# Mutating a nanobody against a halobacterial output domain-containing protein

The target was a bacterial halobacterial output domain-containing protein. Its site combined a charged N-terminal segment and strand, nonpolar and aromatic side chains on neighbouring helices, and an acidic patch at the end of a helix.

Target sequence: MPEERIRCYTPTPGKQPTTIHLWKYMAVRDAILQVVPKEPPGIEAQDLPGLVAAQLSEETLGNLGSVPWYTTTVRLHMEVDGELVRVAGLMPQHIIRGE

Starting nanobody: DVQLQASGGGSVQAGGSLRLSCVASQNGFHLSMTGWYRQVPGSQRERVALIYSKSKDYAGSVEGRFTISRDNAKNSIYLQMNNLKPEDSAVYYCRAYSDTHYWGQGTQVTVSS

The two are predicted to dock like this:
């Protein structure tokens, strides 16, 4: 099952999902959950790729591909799923963990 | 350490229905990503349905006929299988992911013509 894939959606209506390897989704998701707090103000969305990279092993970093691209792809799907929530009214954009 | 127990398999005529259940052990299990897989002898195990948070994903061959659901209070997921076809015959496995991948033992589904 290492070739297993998952569809990642975005909050934008009508956009087609992007398909990625499941192991990449899970690795990036686990890293995001380690660094994103539950309580406002949360973290700035633009800081997330660097924080994710710091959580990943050298082996994962070497095999993942673009950390910014995968971080954004997984983050957006986690927002669709409700695992991440944007904090209203903050500029630049901030995120926290949802339910 | 999660233990999964699948049940609900059996024999049914084509066009019939079955409901599979998978119960996770109580302690420490969170069903954030879980699903059903099936395997026919001589083939690789294929994903049938996946549920992750609020999203569901189905194999094309079962879309519209099968429904995955979750009951977090019972630590359970289900697969409602309607309009069964002979090609749905397989051993069905439940799977969960938390800190690693966990598999249940299989339950046999047999659909006769």
């Amino acid at each position: 099952m290492p070739e297993e894939r998952i569809r990642c959606y975005t909050p934008t209506p009508g956009k087609q999902p992007t398909t990625i390897h499941l192991w990449k989704y899970m690795a990036v998701r686990d890293a995001i959950l380690q660094v994103v707090p539950k309580e406002p103000p949360g973290i700035e969305a633009q800081d997330l790729p660097g924080l994710v990279a710091a959580q990943l092993s050298e082996e994962t970093l070497g095999n993942l591909g673009s950390v910014p691209w995968y971080t954004t792809t997984v983050r957006l799907h986690m927002e669709v799923d409700g695992e991440l929530v944007r904090v209203a009214g903050l500029m630049p954009q901030h995120i926290i963990r949802g339910e | 350490d999660v233990q999964l127990q699948a049940s609900g398999g059996g024999s049914v005529q084509a066009g019939g229905s079955l409901r599979l259940s998978c119960v996770a052990s109580q302690n420490g299990f969170h069903l954030s990503m879980t699903g059903w897989y099936r395997q026919v002898p001589g083939s690789q195990r294929e994903r049938v349905a996946l549920i992750y948070s609020k999203s569901k994903d189905y194999a094309g061959s079962v879309e519209g006929r099968f429904t995955i659901s979750r009951d977090n209070a019972k630590n359970s997921i289900y697969l409602q299988m309607n309009n069964l076809k002979p090609e749905d015959s397989a051993v069905y496995y439940c799977r969960a992911y938390s800190d690693t991948h966990y598999w249940g033992q299989g339950t046999q589904v047999t659909v006769s013509s």

Residues were numbered sequentially along each chain, not by an antibody scheme. All structures and outcomes here were predicted by computation rather than measured in a laboratory.

Initially, the binder's Arg47 and Arg95 formed salt bridges with target Glu4. Its CDR2 loop spanned the strand and acidic patch, while CDR1 and CDR3 met target Met26. Each step mutated the best design so far, called the reference, and was compared with it.

## Step 1: S32A/L50G/Y52F

The S32A/L50G/Y52F variant scored below the starting design and was dropped. Binder Tyr52 had rested against target Ile6 and His77 and hydrogen-bonded to the Arg7 backbone, while binder Ser32 and Leu50 had grazed target Arg29 and Ile6, respectively. Phenylalanine lacks tyrosine's hydroxyl, but the variant could not be placed reliably, and no single mutation could be blamed.

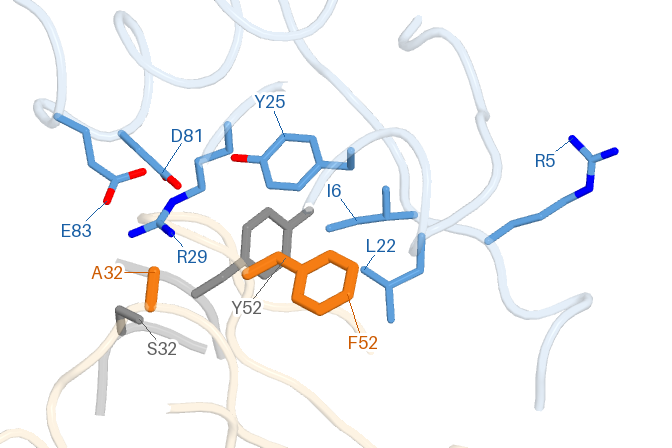
Y52F and S32A overlaid on the earlier pose near target Ile6, Tyr25 and Arg29, with old side chains gray, new ones orange and target residues blue. The close-ups each come from a single predicted structure, whose polar contacts are dashed; the text goes by what most predictions agree on, which may be fewer bonds.

## Step 2: Y52F/S53G/Y97F

Y52F/S53G/Y97F was also inferior by the score. It stripped hydroxyls from binder Tyr52, Ser53 (beside target Glu83) and Tyr97 (against target Met26). No dependable pose emerged, so lost hydrogen bonding and a glycine-loosened CDR2 remained only possible explanations.

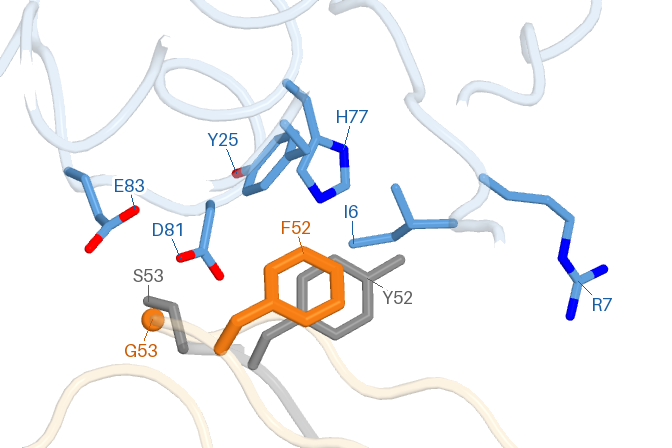
Y52F and S53G with target Ile6, Arg7, His77 and Glu83.

## Step 3: D57Q

D57Q scored below the reference. The binder's Asp57, in CDR2, had formed a salt bridge with target Arg7, which neutral glutamine cannot reproduce. The variant's placement was uncertain, but the starting interface may have depended on that charge pair.

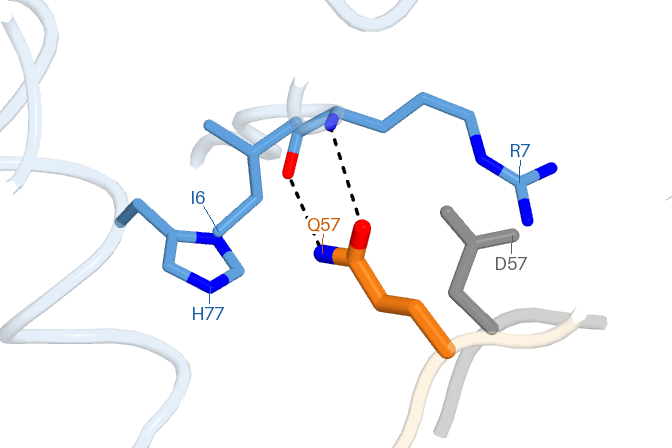
D57Q beside target Ile6, Arg7 and His77.

## Step 4: Y52T

Y52T proved inferior by the score and gave no reliable pose. Threonine retains a hydroxyl but was probably too short to replace tyrosine's contacts with target Ile6, His77 and the Arg7 backbone. Those contacts appeared to matter in the starting CDR2.

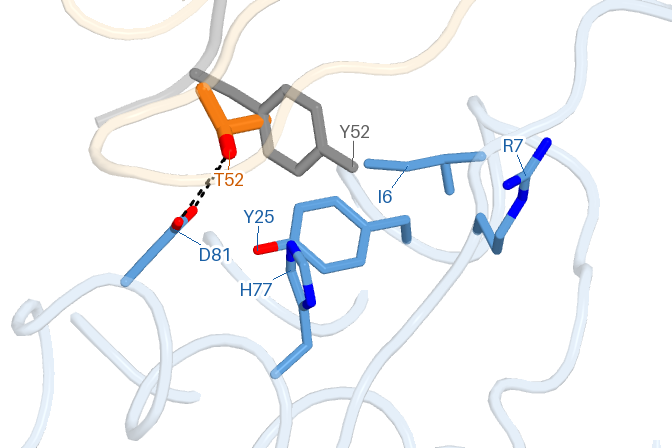
Y52T among target Ile6, Arg7, Tyr25 and His77.

## Step 5: S53E/S55Y

The pair S53E/S55Y scored below the reference. Binder Ser53 had touched target Glu83, and binder Ser55 had hydrogen-bonded to target Asp81. Glutamate may have been repelled by this acidic patch, or tyrosine may have been too bulky; there was no trustworthy pose to distinguish the two.

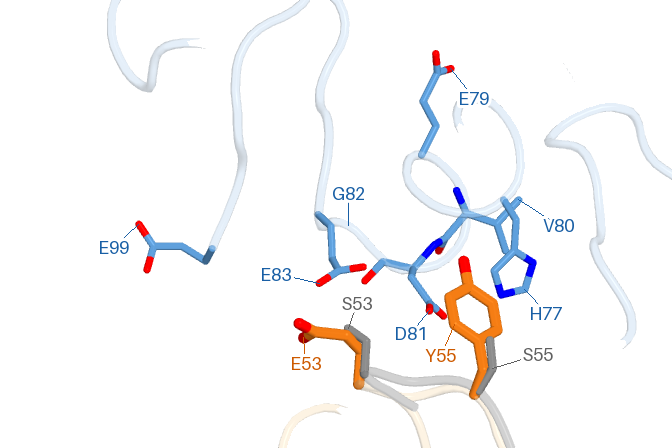
S53E and S55Y overlaid on the earlier pose near target His77, Asp81 and Glu83.

## Step 6: Y97Q

Y97Q was inferior by the score, leaving the starting design as the reference. In CDR3, Tyr97 had lain against target Met26. A polar amide was plausibly a poorer partner for methionine, although the variant's own contacts could not be established.

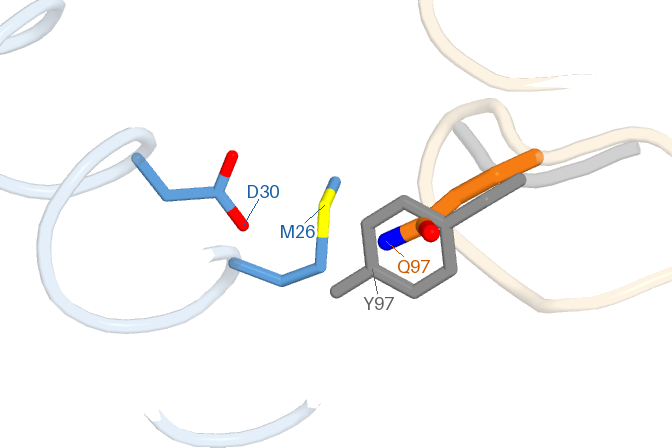
Y97Q overlaid on the earlier pose beside target Met26 and Asp30.

## Step 7: L31F/S53H/K54R

L31F/S53H/K54R scored above the starting design and became the reference. Binder His53 kept serine's contact with target Glu83 and added Asp81. Whereas binder Lys54 had only brushed target Asp81, Arg54 hydrogen-bonded to it through its own backbone and also bonded to the backbones of target Asp81 and Glu99.

Histidine and arginine offer hydrogen-bond donors suited to an oxygen-rich surface. Binder position 31 made no steady contact before or after, which suggested that CDR2 supplied the gain, but this step isolated none of the mutations.

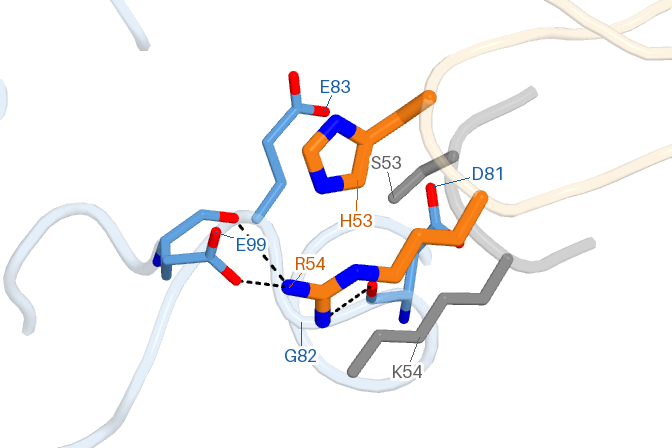
S53H and K54R with target Asp81, Gly82, Glu83 and Glu99.

## Step 8: Y52A

Y52A scored about level with the reference and was not kept. Alanine gave up the contacts with target Ile6, Arg7, Tyr25 and His77 and only grazed Asp81. Meanwhile, binder His53 gained a backbone hydrogen bond to target Asp81 and contact with Gly82, perhaps offsetting the loss. Binder Arg54 lost its bond to target Glu99, and binder Asp99 approached the like-charged target Asp30.

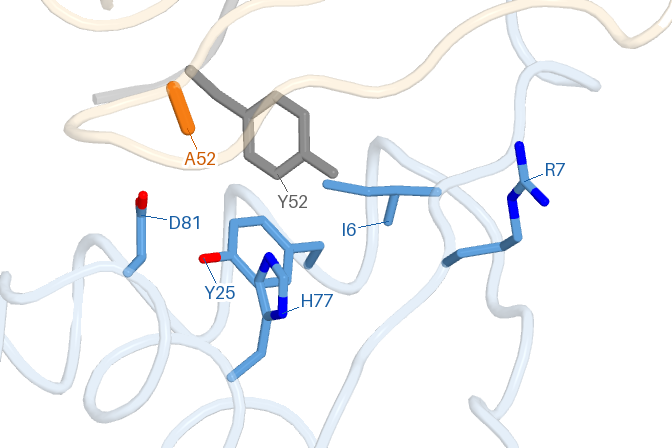
Y52A with target Ile6, Tyr25, His77 and Asp81.

## Step 9: S55I

S55I was roughly equal by the score, so the reference stood. Binder Ser55 had hydrogen-bonded to target His77 and Asp81. Isoleucine, whose side chain cannot form such bonds, lay instead against target Asp47, Gly50 and Leu51 in a different pose. A similar score thus concealed a different predicted binding mode.

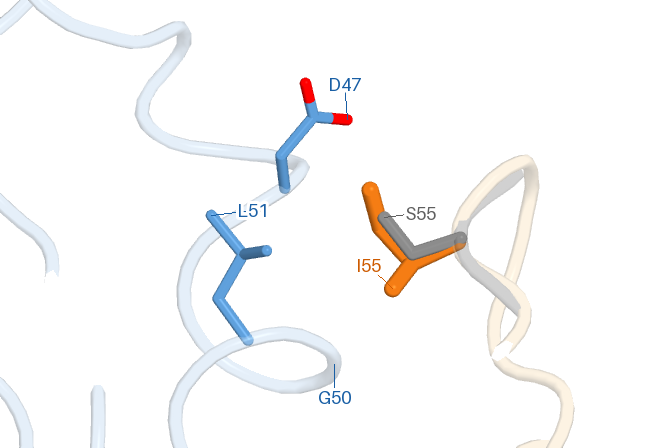
S55I near target Asp47, Gly50 and Leu51, with the old binder overlaid on the new pose.

## Step 10: Y52A/S55I

Together, Y52A/S55I scored above the reference and were carried forward. Binder Ile55 now nestled against target Tyr9, His77, Val80 and Asp81, retaining the backbone hydrogen bond to Asp81. Binder Ala52 made little contact, while His53 and Arg54 added contacts around target Asp81 and Gly82, although Arg54 lost its bond to target Glu99.

Removing the large ring may have let CDR2 settle so that isoleucine reached this largely nonpolar patch. Neither mutation had helped alone, so the gain belonged to the combination.

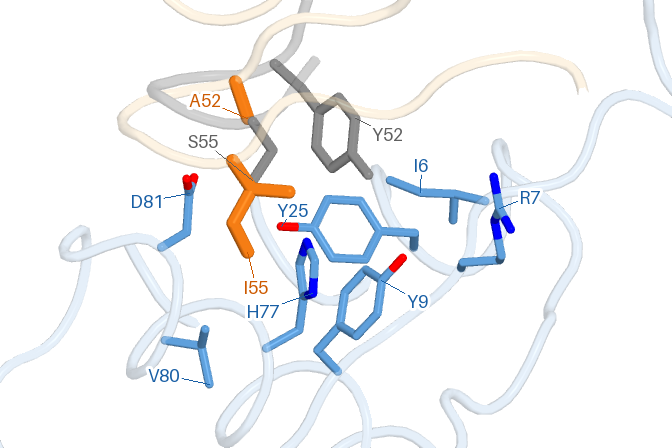
Y52A and S55I with target Tyr9, His77, Val80 and Asp81.

## Step 11: D57Q

D57Q was superior by the score this time and joined the reference. Binder Gln57 exchanged the salt bridge for packing against target Arg7 and a hydrogen bond to its backbone. Binder Met33 gained contact with target Arg29, while binder Tyr58 lost its backbone bond to target Arg7.

The same mutation had scored below the reference in step 3. The remodelled loop presumably positioned the longer amide to reach the target strand, showing how a mutation's value can depend on its neighbours.

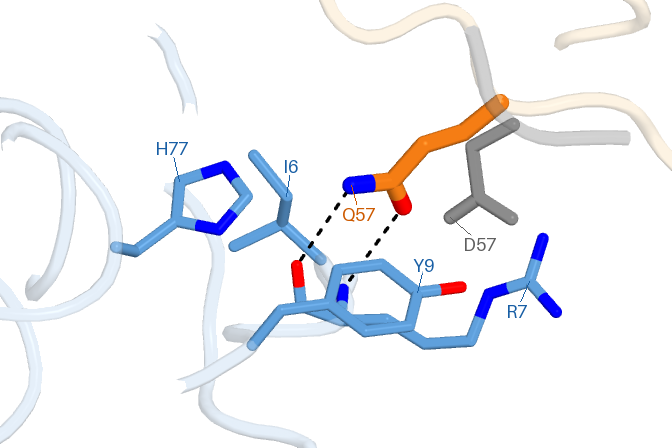
D57Q with target Ile6, Arg7, Tyr9 and His77.

## Step 12: H53S/R54K

The reversion H53S/R54K scored far below the reference and was discarded. Both binder residues had packed against target Asp81 and bonded to it through their backbones, with His53 also reaching target Gly82, Glu83 and Glu99. Serine and lysine yielded no credible pose. Since lysine preserves the positive charge, shape and hydrogen bonding probably mattered, although the two positions were not separated.

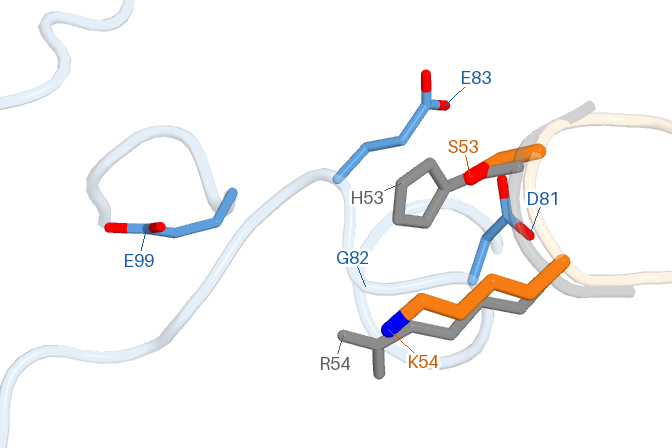
H53S and R54K beside target Asp81, Gly82, Glu83 and Glu99.

## Step 13: Q57T

Q57T was far inferior by the score, and its placement was uncertain. Threonine is polar but shorter than glutamine and branched near the backbone, so it may have failed to reach the main chain of target Arg7.

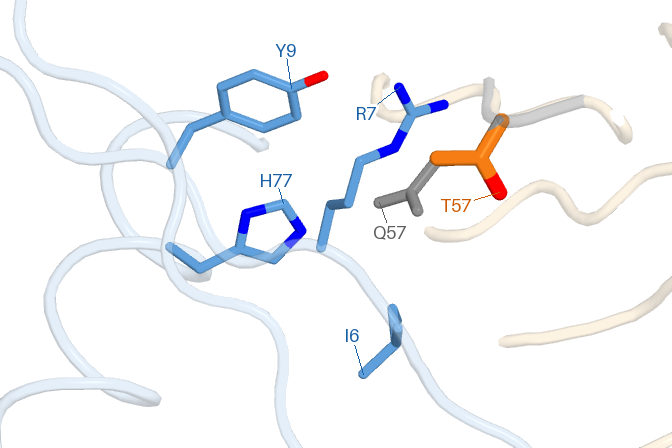
Q57T overlaid on the earlier pose near target Ile6, Arg7 and Tyr9.

## Step 14: Q57L

Q57L likewise scored far below the reference, and binder Gln57 stayed. Leucine approaches glutamine in size, but its side chain cannot hydrogen-bond to target Arg7. Although no reliable pose emerged, this result and the last suggested that the position needed both reach and polarity.

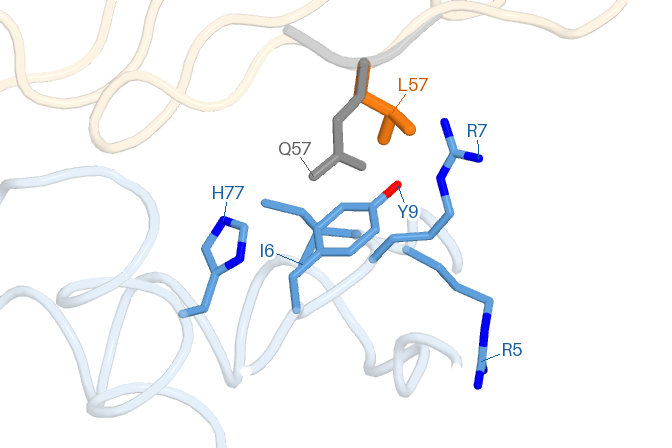
Q57L overlaid on the earlier pose near target Arg5, Arg7 and Tyr9.

## Step 15: R54F/Y58F/Y97T

R54F/Y58F/Y97T was far inferior by the score and was dropped. Binder Phe54 kept the backbone bond to target Asp81 but packed against Gly82 instead, and binder position 58 still only skimmed target Arg7. Binder Tyr97 had covered target Leu22 and Met26, whereas Thr97 scarcely reached Met26; binder Met33 also lost target Arg29. Removing positive charge near the acidic patch and thinning the helix contacts could each have contributed.

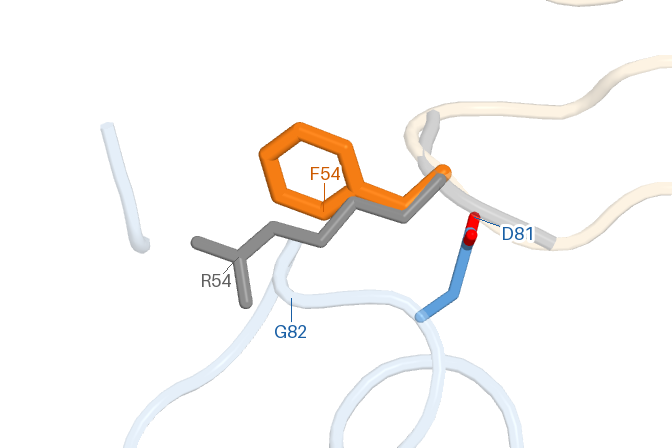
R54F beside target Asp81 and Gly82.

## Step 16: Y97L

Y97L scored above the reference and was kept. Binder Leu97 held contact with target Met26, though not Leu22. Binder Arg54 gained a backbone-to-backbone hydrogen bond with target Asp81, while binder His53 lost target Glu83 and Glu99. Nonpolar leucine plausibly suited methionine better than glutamine or threonine had, but the contacts did not clearly explain its advantage over tyrosine.

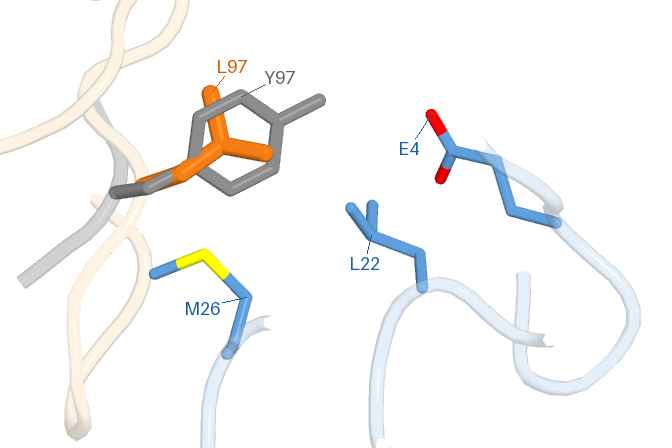
Y97L with target Glu4, Leu22 and Met26.

## The design with L31F/Y52A/S53H/K54R/S55I/D57Q/Y97L

The design from step 16 was the best overall. It scored far above the start, and its interface was predicted with confidence.

Final sequence: DVQLQASGGGSVQAGGSLRLSCVASQNGFHFSMTGWYRQVPGSQRERVALIAHRIKQYAGSVEGRFTISRDNAKNSIYLQMNNLKPEDSAVYYCRALSDTHYWGQGTQVTVSS

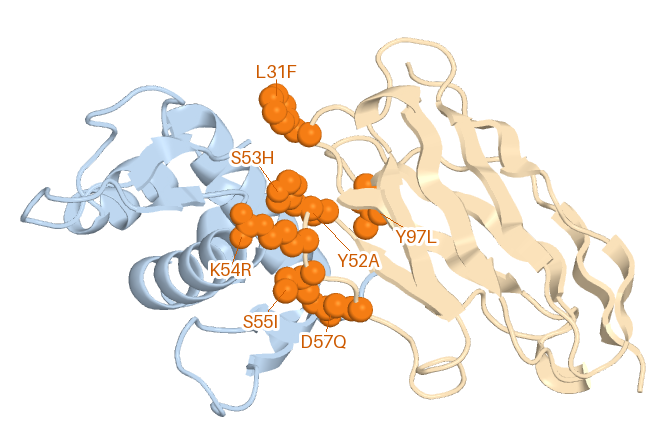
The final complex, with the target pale blue, the binder pale orange and side chains that differ from the start as orange spheres.

## What the target wanted from a binder

The predictions favored a CDR2 whose backbone at positions 53 to 55 hydrogen-bonded to target Asp81, with histidine at 53 and arginine at 54. They favored binder Ile55 against target Tyr9, His77 and Val80 when paired with a small Ala52. In that setting, binder Gln57 suited the backbone of target Arg7, and nonpolar binder Leu97 suited target Met26.

Other contacts came from binder residues that were never mutated: Tyr37, Arg47 and Arg95 around target Glu4, Arg45 and Trp103 on target Met1, and Met33 on target Tyr25, Met26 and Arg29. Binder Phe31 bonded to target Arg29 through its backbone, leaving the value of its ring unresolved.

The predictions disfavored threonine or leucine at binder position 57, glutamine at 97, and reverting 53 and 54 together. Binder Glu53, Phe54, Tyr55 and Thr97 were suspect but appeared only in combinations. Preferences at 52, 55 and 57 depended on the rest of the design, so the predictions favored treating CDR2 as a unit.